Interviewer: The target is an Impact N-terminal domain-containing protein from Bacillota, and the binder is a 63-residue minibinder.
Target sequence: MNYKTIKNDGIFEEEIKKSRFICQLKRVDTEEEGRQFIAQIKKEHYKATHSCSAMIIGEHAEIKRSSDDGEPSGTAGVPMLTVLEKQGLTNVVAVVTRYFGGIKLGAGGLIRAYSGSVANALKENWSS
Starting binder: MKAYYKYLSDNVLAAFYEDDNGNEMAILMIFEDDKLFDLVYKKEGDKWVFQPDEYFPYYYLFQ

A model of the two together, with the target as the first chain:
């Protein structure tokens, strides 16, 4: 294994201004597996406002994908992907599901919430 | 609203966006010593003015 990935699949949940943010991390070997995980989460959390995602696939991190899933453009997927990148990870998908709690976070608030959710999930489930 | 990104260095990513009042804003996402720090700035005239804790009450730290 010539790359860094998460040791275990993981989950972390937090509340920010009444919104619930649920970050789920999964080790995957292909982009298709990542897409299947995203689809599974969207089905499980069909009533959630958003299920934003980021993934990095490949021994050399050659495949990188992200989705804002209806959040304002650039406020979720890129922050999430950046956290995975800066931790040197690949073969991982992160999905952050948001249940809107009635208090708007603004674009800046969303950027911080999504990046923080992935960072906290990695901290709780870190691999070496 | 949209966010646009520019790396200022290998470890500092700037996110530029417009707030609900139309103000030009920037977040500096700083990745340092396995930590994530956010600093928020508002553009006033030709200068970026630091905005302590106006939009986020919390820092997120990872490992």
């Amino acid at each position: 294994m010539n790359y860094k990935t998460i040791k275990n699949d993981g989950i972390f949940e937090e509340e920010i201004k009444k919104s619930r943010f649920i970050c789920q991390l999964k080790r995957v070997d292909t982009e298709e597996e990542g897409r299947q995980f995203i689809a599974q989460i969207k089905k499980e959390h069909y009533k959630a406002t958003h299920s934003c995602s980021a993934m990095i696939i490949g021994e050399h991190a050659e495949i990188k994908r992200s989705s804002d899933d209806g959040e304002p453009s650039g406020t979720a997927g890129v922050p999430m992907l950046t956290v995975l990148e800066k931790q040197g990870l690949t073969n991982v998908v992160a999905v952050v599901t948001r249940y809107f709690g009635g208090i708007k976070l603004g674009a800046g608030g969303l950027i911080r919430a999504y990046s923080g959710s992935v960072a906290n999930a990695l901290k709780e489930n870190w691999s070496s | 609203m949209k966010a646009y990104y520019k790396y200022l260095s290998d470890n500092v990513l700037a996110a530029f966006y417009e707030d609900d009042n139309g103000n030009e804003m920037a977040i500096l996402m700083i990745f340092e010593d396995d930590k994530l720090f956010d600093l928020v700035y508002k553009k006033e005239g030709d200068k970026w003015v630091f905005q302590p804790d106006e939009y986020f009450p919390y820092y997120y730290l990872f490992q």
Where on the target does the binder sit?

Designer: On a surface made mostly of two helical stretches. One runs from Val78 to Gln87, the other from Ala107 to Lys123. Loop residues Ser73, Gly74 and Thr75 sit at one edge, and Lys4 and Trp126 lie near another. The surface is mixed: greasy patches such as Ile111 and Leu122, plus positive charges at Lys86, Arg112 and Lys123. In the starting model, the binder's Tyr5 reaches Gly74, Val78 and Pro79, Phe31 covers Thr82 and Val83, and Asp38 pairs with Arg112.

Interviewer: How far can we trust the outcomes?

Designer: The structures are computed, and whether a mutation helps or hurts binding is likewise a computer prediction that no experiment has confirmed.

Interviewer: Round one puts methionine in place of Ile27 and glutamate in place of Tyr55. Would the double variant be a stronger or a weaker candidate for binding the target?

Designer: Stronger, it seems, by prediction, so both mutations join the parent. Residue 27 is on a central strand, and methionine keeps isoleucine's contacts with the target's Gly108, Ile111 and Arg112. Glu55, in a loop, forms a salt bridge with the binder's own Lys17, where Tyr55 hardly met the target. Nearby, Tyr17 and Met29 now reach Ile111. Methionine's flexibility may help, but the two changes can't be separated.

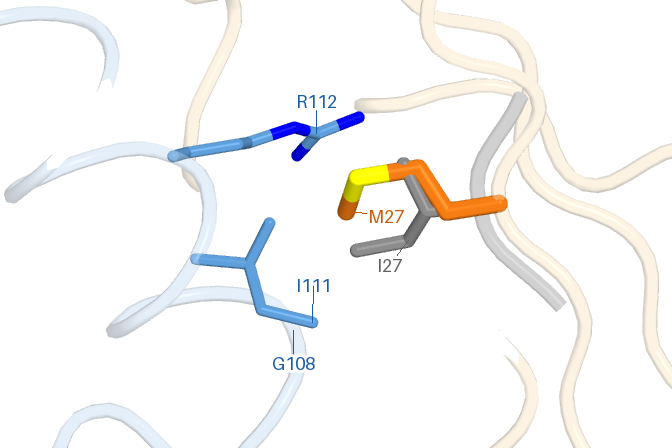
Methionine in place of Ile27, near target residues Gly108, Ile111 and Arg112, with the old side chain gray, the new one orange and the target blue. Each close-up shows one of several predicted models, with close polar atoms joined by dashes; the discussion ignores those that don't recur across predictions.

Interviewer: Next, arginine replaces Ala15 and glutamate replaces Leu61. Is this a neutral change as far as binding goes?

Designer: No, it's predicted to be strongly detrimental, and the parent stays. Ala15 sits on a strand at the edge of Ile111's reach, while Leu61 has no lasting contact. With both changed, the model no longer settles on a reliable placement, so there are no contacts to reason from. A large charged side chain beside Ile111 is a plausible problem, but the glutamate could share the blame.

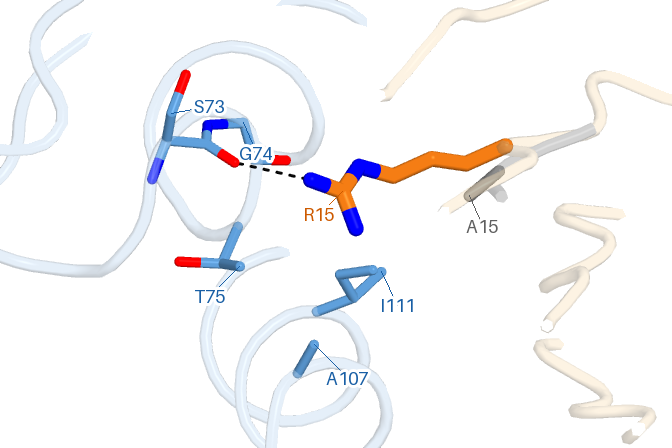
Arginine in place of Ala15, with target residues Ser73, Gly74, Thr75, Ala107 and Ile111.

Interviewer: Now isoleucine in place of Met1. Is binding lost?

Designer: No, it's preserved, according to the prediction, though the parent is kept. Met1, at the binder's start, lies against the target's Pro72, Gly106 and Ala107. Isoleucine holds on to Pro72 only. Since the outcome hardly moves, the lost contacts probably contribute little.

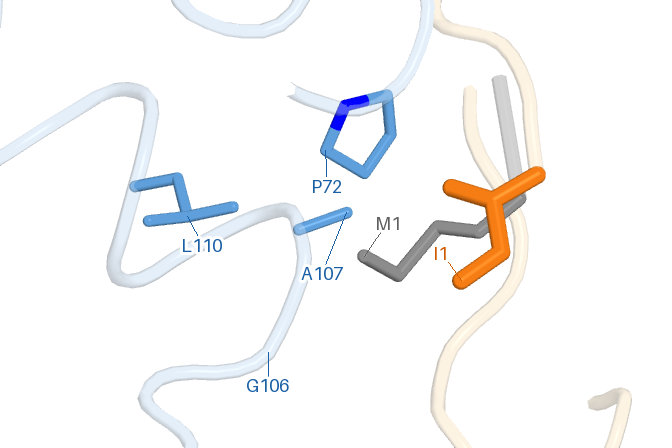
Isoleucine in place of Met1, with target residues Pro72, Gly106, Ala107 and Leu110.

Interviewer: Valine in place of Glu18: a stronger or a weaker candidate?

Designer: Neither; the two are modelled as equivalent, and the parent stands. Glu18 is on a strand and only grazes Ala107, as valine does too. Met1 loses its contact with Gly106. Swapping a charge for a greasy side chain probably matters little where the target is so far off.

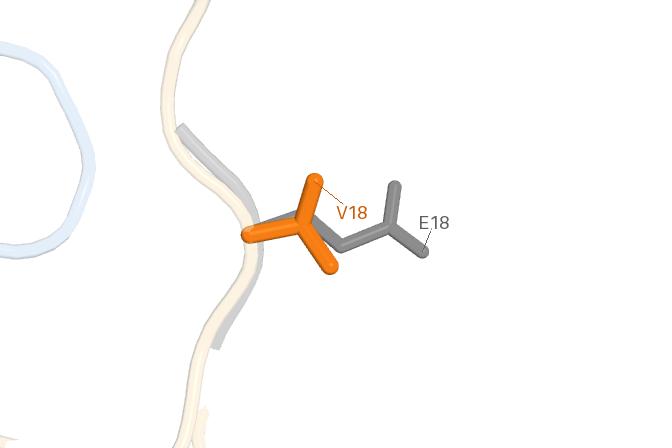
Valine in place of Glu18, with no target residue close enough to be drawn.

Interviewer: This round places tyrosine at Ala3 and phenylalanine at Tyr5. Is that neutral for binding?

Designer: No, it's detrimental, and the predicted drop is large. The parent is unchanged. In the parent, Ala3 pairs backbone to backbone with Ser73, and the Tyr5 side chain hydrogen-bonds to Gly74's backbone while resting on Val78 and Pro79. The double variant gives no dependable placement. Phenylalanine has no hydroxyl for that hydrogen bond, which may be part of the trouble, but the bulk added at position 3 may be as well.

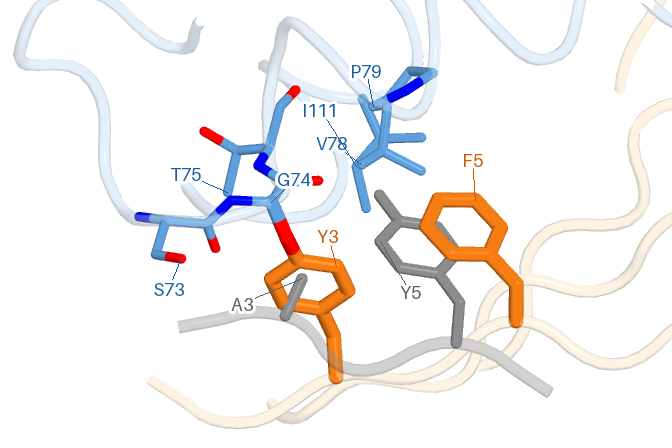
Phenylalanine in place of Tyr5 and tyrosine in place of Ala3, with target residues Ser73, Gly74, Thr75, Val78, Pro79 and Ile111.

Interviewer: Methionine in place of Phe62, on its own. Is binding lost?

Designer: No, it's gained, the prediction says, and Met62 enters the parent. Phe62, in the loop near the binder's end, leans on Ala119. Methionine instead meets Gln87, Leu122 and Trp126. A flexible, greasy side chain probably suits this mixed pocket better than a rigid ring.

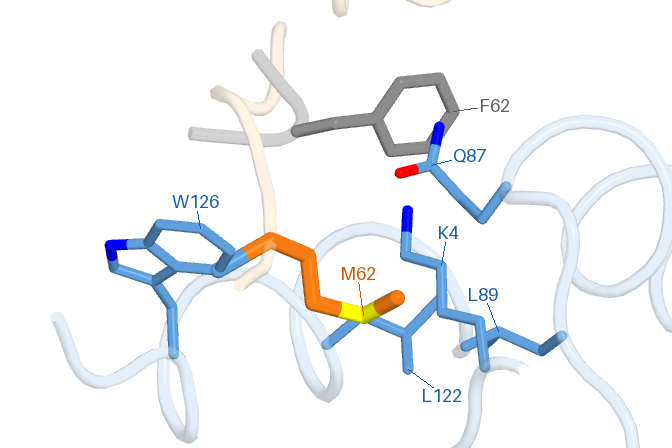
Methionine in place of Phe62, the old binder laid onto the new pose, with target residues Lys4, Gln87, Leu89, Leu122 and Trp126.

Interviewer: Round seven pairs serine in place of Ala15 with isoleucine in place of Met27. Stronger or weaker?

Designer: Weaker, it seems, and by a wide margin in the predictions. The parent keeps Ala15 and Met27. Serine touches Ile111 as lightly as alanine did. Isoleucine keeps Gly108 and Ile111 but loses Arg112, and Asp38 gives up its salt bridge with Arg112 for a hydrogen bond to Ser115. Losing that charge pairing is a likely cost, though which mutation triggers it is unclear.

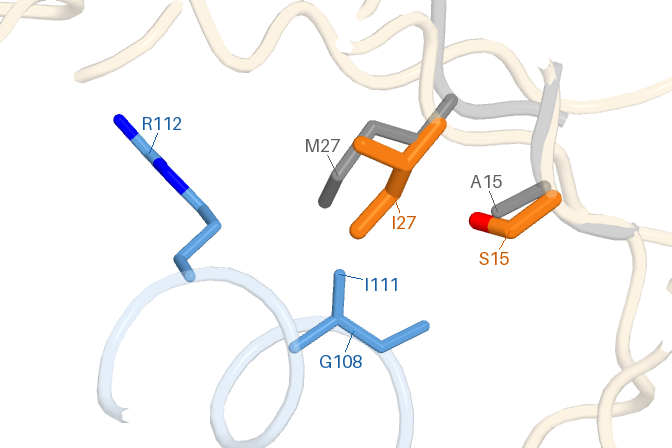
Isoleucine in place of Met27 and serine in place of Ala15, with target residues Gly108, Ile111 and Arg112.

Interviewer: Leucine in place of Tyr5, by itself. Is it neutral?

Designer: No, it's detrimental by prediction, and Tyr5 remains in the parent. Leucine still covers Gly74, Val78 and Pro79, so the greasy contact survives. What disappears is the side chain's hydrogen bond to Gly74's backbone, since leucine has no polar group. That is the likeliest reason, although Tyr17 also loses Ile111.

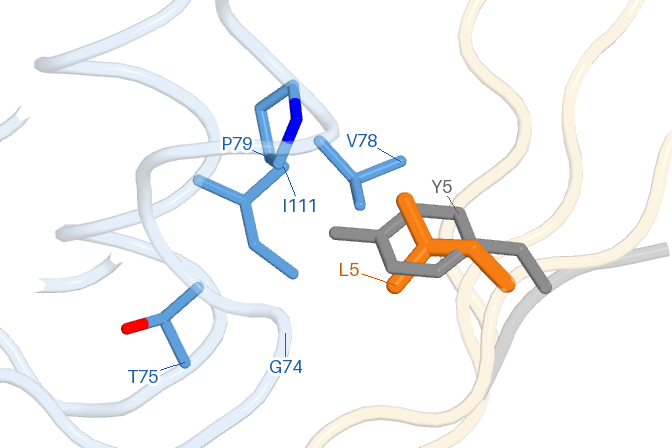
Leucine in place of Tyr5, with target residues Gly74, Thr75, Val78, Pro79 and Ile111.

Interviewer: Histidine in place of Gln63, the binder's last residue. Is binding lost?

Designer: No, it's preserved in the prediction, and the parent carries on as before. Gln63 only brushes Lys4 and Trp126. Histidine settles against Lys123, but its neighbor Met62 lets go of Leu122. One contact gained for one lost may explain the even result.

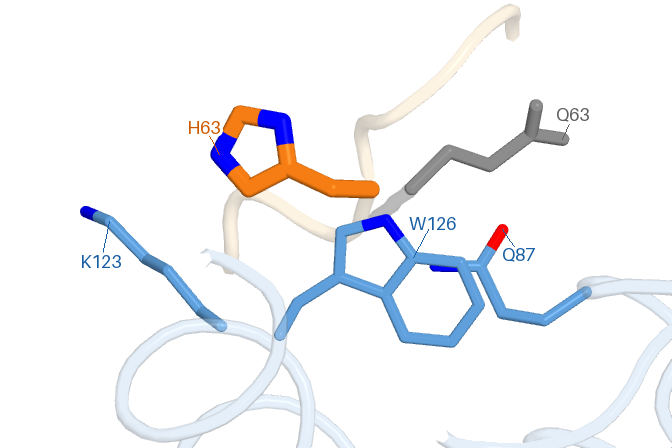
Histidine in place of Gln63, the old binder laid onto the new pose, with target residues Gln87, Lys123 and Trp126.

Interviewer: Leucine goes in for Ala15 and asparagine for Asp38. A stronger or a weaker candidate?

Designer: Weaker, it seems, with a large predicted loss, so the parent holds. Leu15 gains Pro79. Asn38 still lies on Arg112, and its backbone hydrogen-bonds there, but with no negative charge it can't keep the salt bridge. At the far edge, Ala3 loses its backbone pairing with Ser73. Both the missing charge and the added bulk are suspects.

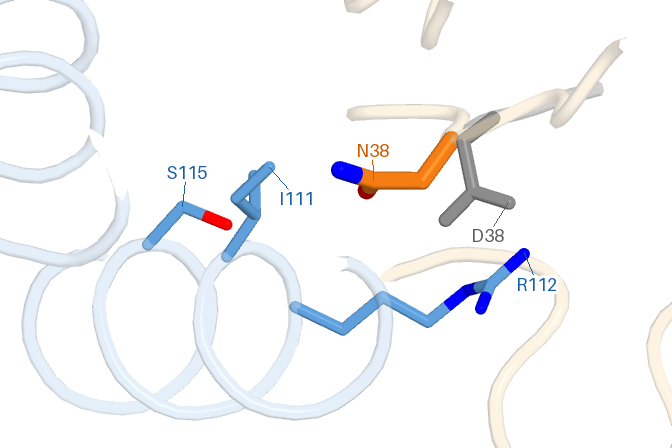
Asparagine in place of Asp38, with target residues Ile111, Arg112 and Ser115.

Interviewer: Tryptophan in place of Phe31, with glutamate in place of Tyr59. Is the pair neutral?

Designer: No, it's predicted to be detrimental, and neither is adopted. Trp31 holds the same Thr82, Val83 and Lys86 as Phe31. Glu59 loses the slight touch Tyr59 had on Ala119. The whole binder shifts, and Met62 comes away from Leu122 and Trp126. Those lost contacts fit the result, but don't show which mutation causes the shift.

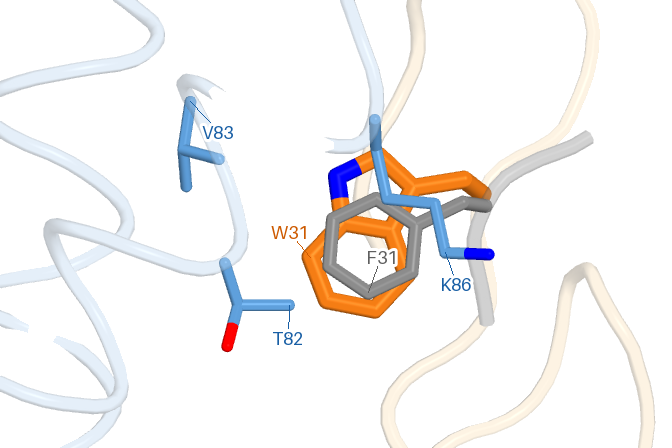
Tryptophan in place of Phe31, with target residues Thr82, Val83 and Lys86.

Interviewer: Arginine in place of Lys2 and glutamate in place of Tyr58. Is binding lost?

Designer: No, it's preserved, as far as the prediction goes, and the parent is retained. Arg2 lies on Ser73 just as Lys2 does, with the same positive charge. Residue 58 has no steady target contact in either form, so an even result is unsurprising.

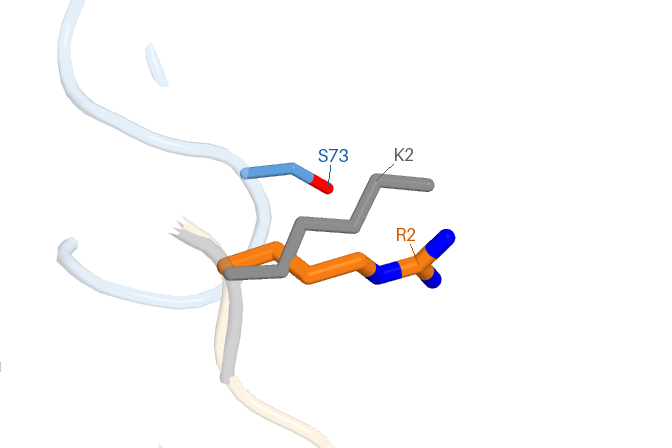
Arginine in place of Lys2, with target residue Ser73.

Interviewer: Glycine in place of Phe56 removes a whole side chain. Stronger or weaker?

Designer: Stronger, it seems, in the model's view, and Gly56 joins the parent. By this stage Phe56, in a loop, has no steady hold on the target. With glycine there, the nearby Tyr59 settles on Arg112 and Asn120. Asp53 loses a salt bridge with Arg112, yet the balance is favorable. Removing a bulky ring may leave Tyr59 freer to engage.

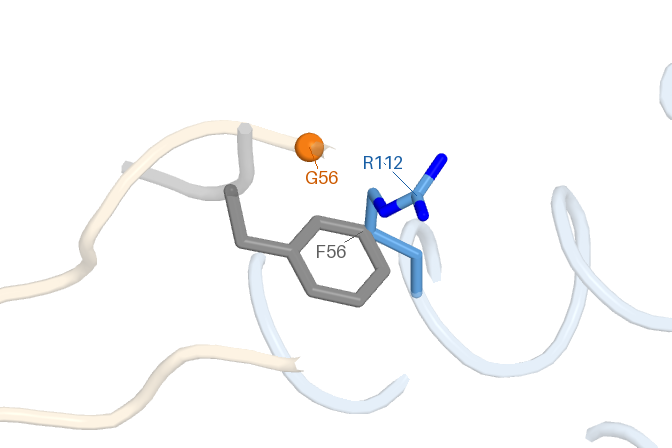
Glycine in place of Phe56, the old binder laid onto the new pose, with target residue Arg112.

Interviewer: Leucine in place of Met1 and valine in place of Ala3. Is this neutral?

Designer: Yes, neutral by prediction, and the parent is not replaced. Leu1 keeps Pro72 and Ala107. Val3 keeps the backbone pairing with Ser73 and adds Thr75 and Ile111, while Lys2 loses Ser73. The extra greasy contact brings no visible benefit, and the contacts don't say why.

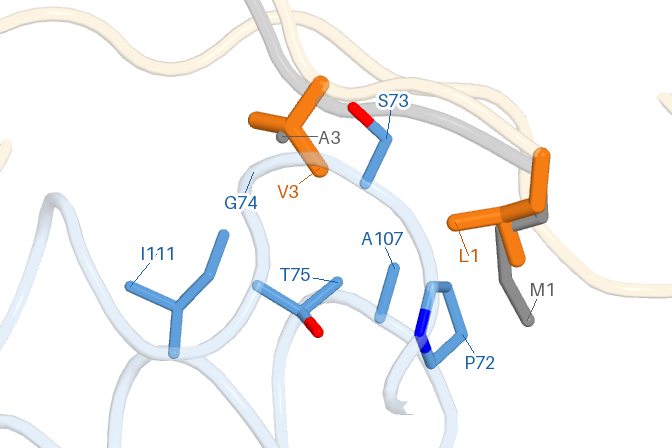
Valine in place of Ala3 and leucine in place of Met1, with target residues Pro72, Ser73, Gly74, Thr75, Ala107 and Ile111.

Interviewer: Asparagine in place of Leu13 and proline in place of Glu18. Is binding lost?

Designer: No, it's preserved, the prediction suggests, with the parent staying put. Leu13, on a strand, rests on Thr82. Asparagine gives that up for a hydrogen bond to Lys86, and Ser9's backbone bonds there too, while Tyr7 moves off Lys86. Polar contacts seem to make up for the greasy one. Pro18 grazes Ala107 much as glutamate did.

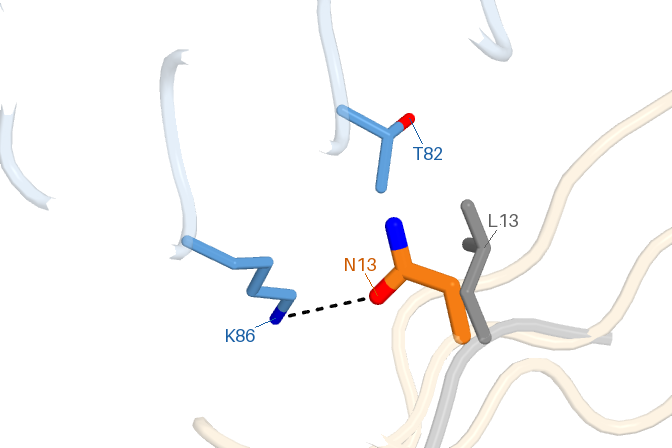
Asparagine in place of Leu13, with target residues Thr82 and Lys86.

Interviewer: Methionine in place of Ala3, and valine in place of Met62. Stronger or weaker?

Designer: Stronger, it seems, on the predicted ranking, so both go into the parent. Met3 gives up the backbone pairing with Ser73 but reaches Thr75 and Ile111 as well as Gly74. Val62 keeps its backbone hydrogen bond to Gln87 and stays on Leu122 and Trp126, adding Lys123 and leaving Leu89. The greasy reach of Met3 may pay for the lost pairing, but the credit can't be divided.

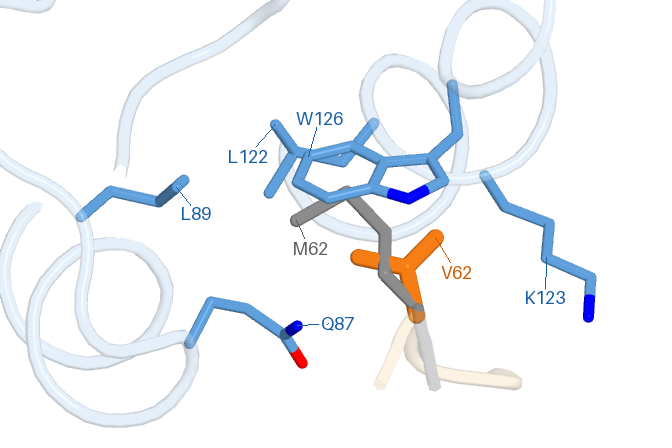
Valine in place of Met62, with target residues Gln87, Leu89, Leu122, Lys123 and Trp126.

Interviewer: Phenylalanine at both Met3 and Tyr5. Is it neutral?

Designer: No, it's detrimental in the prediction, and the parent keeps Met3 and Tyr5. Phe3 touches the same Gly74, Thr75 and Ile111. Phe5 keeps its greasy contacts but loses the hydrogen bond to Gly74's backbone. That loss is the clearest difference, though Phe3 can't be ruled out.

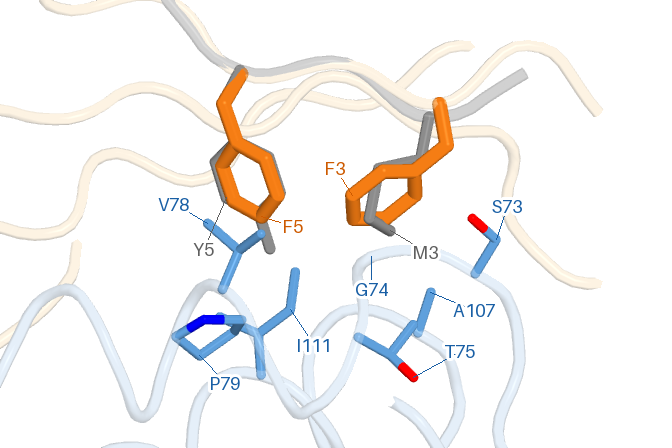
Phenylalanine in place of Met3 and Tyr5, with target residues Ser73, Gly74, Thr75, Val78, Pro79, Ala107 and Ile111.

Interviewer: Alanine in place of Asp38 and histidine in place of Tyr59. Is binding lost?

Designer: Yes, binding is predicted to decline, and the parent remains. Ala38 rests on Arg112 but has no charge to pair with it. His59 gains a hydrogen bond to Asn120 and a contact with Ala119, yet leaves Arg112. Weaker engagement of Arg112 is a reasonable inference, with both mutations implicated.

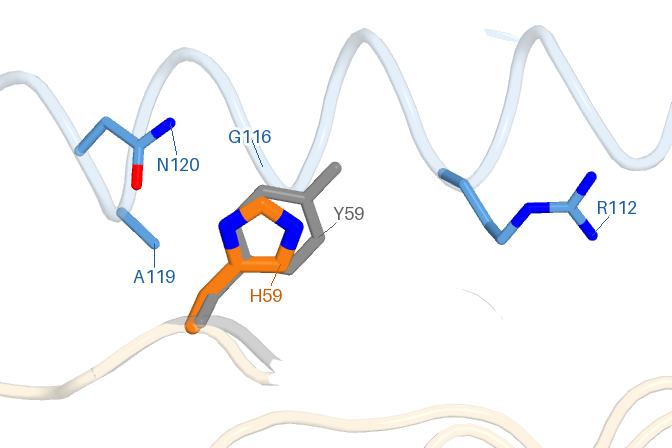
Histidine in place of Tyr59, with target residues Arg112, Gly116, Ala119 and Asn120.

Interviewer: Leucine in place of Met29 and phenylalanine in place of Val62. Stronger or weaker?

Designer: Weaker, it seems, from the prediction, and neither is kept. Leu29 holds Ile111 but loses Pro79, perhaps because it is less extended than methionine. Phe62 touches more of the target than valine, adding Lys4, Gln87 and Leu89, though it loses Lys123. More contact evidently doesn't guarantee a better prediction.

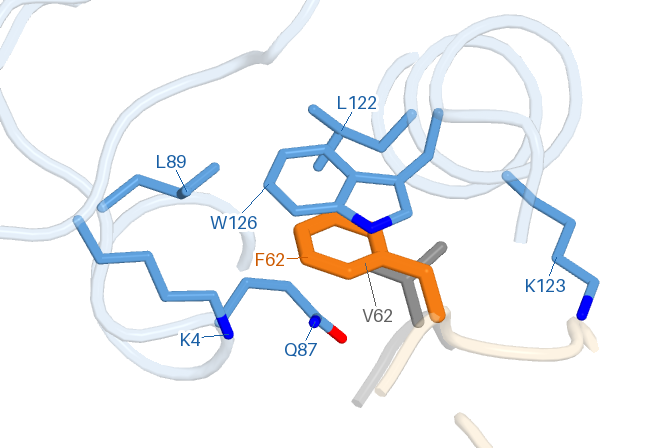
Phenylalanine in place of Val62, with target residues Lys4, Gln87, Leu89, Leu122, Lys123 and Trp126.

Interviewer: So which design stands as the overall best?

Designer: The parent from the round that brought in Met3 and Val62. It also carries Met27, Glu55 and Gly56, and is predicted to be far better than the start.
Final binder: MKMYYKYLSDNVLAAFYEDDNGNEMAMLMIFEDDKLFDLVYKKEGDKWVFQPDEEGPYYYLVQ

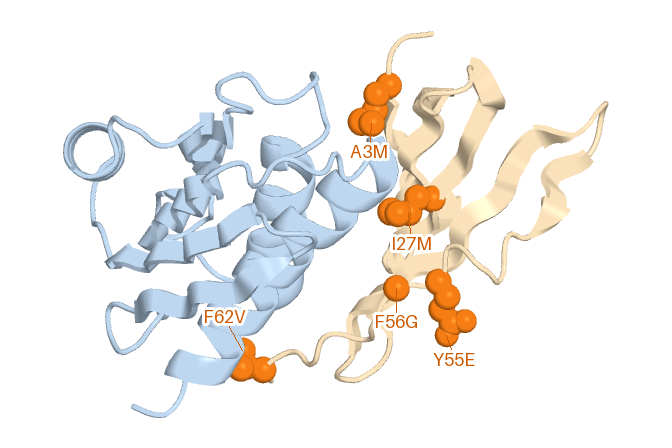
The whole final complex, target pale blue and binder pale orange, with the side chains that differ from the start shown as orange spheres.

Interviewer: What does this target want from a binder?

Designer: The predictions favor tyrosine at position 5, which combines greasy contact with a hydrogen bond to Gly74's backbone. Leucine alone is worse there, and phenylalanine appears only in losing pairs. They favor an acid at 38 to pair with Arg112; asparagine and alanine both sit in weaker pairs.

For the greasy patches, they favor methionine at 27 and 3, though each arrived with a partner. At 62, methionine beats phenylalanine on its own, and valine does well alongside Met3. Phe31 and Met29 look worth keeping, but their replacements were tested only in pairs.

Glycine at 56 helps on its own, apparently by letting Tyr59 reach Arg112 and Asn120. Glutamate and histidine at 59 both come in weaker pairs.

What to avoid? Changing Ala15: arginine, serine and leucine all appear in far weaker pairs, though never alone. Avoid also giving up the Tyr5 hydrogen bond or the Arg112 salt bridge just to gain surface contact. Positions 1, 18 and 63 look tolerant, so they offer freedom but little predicted gain.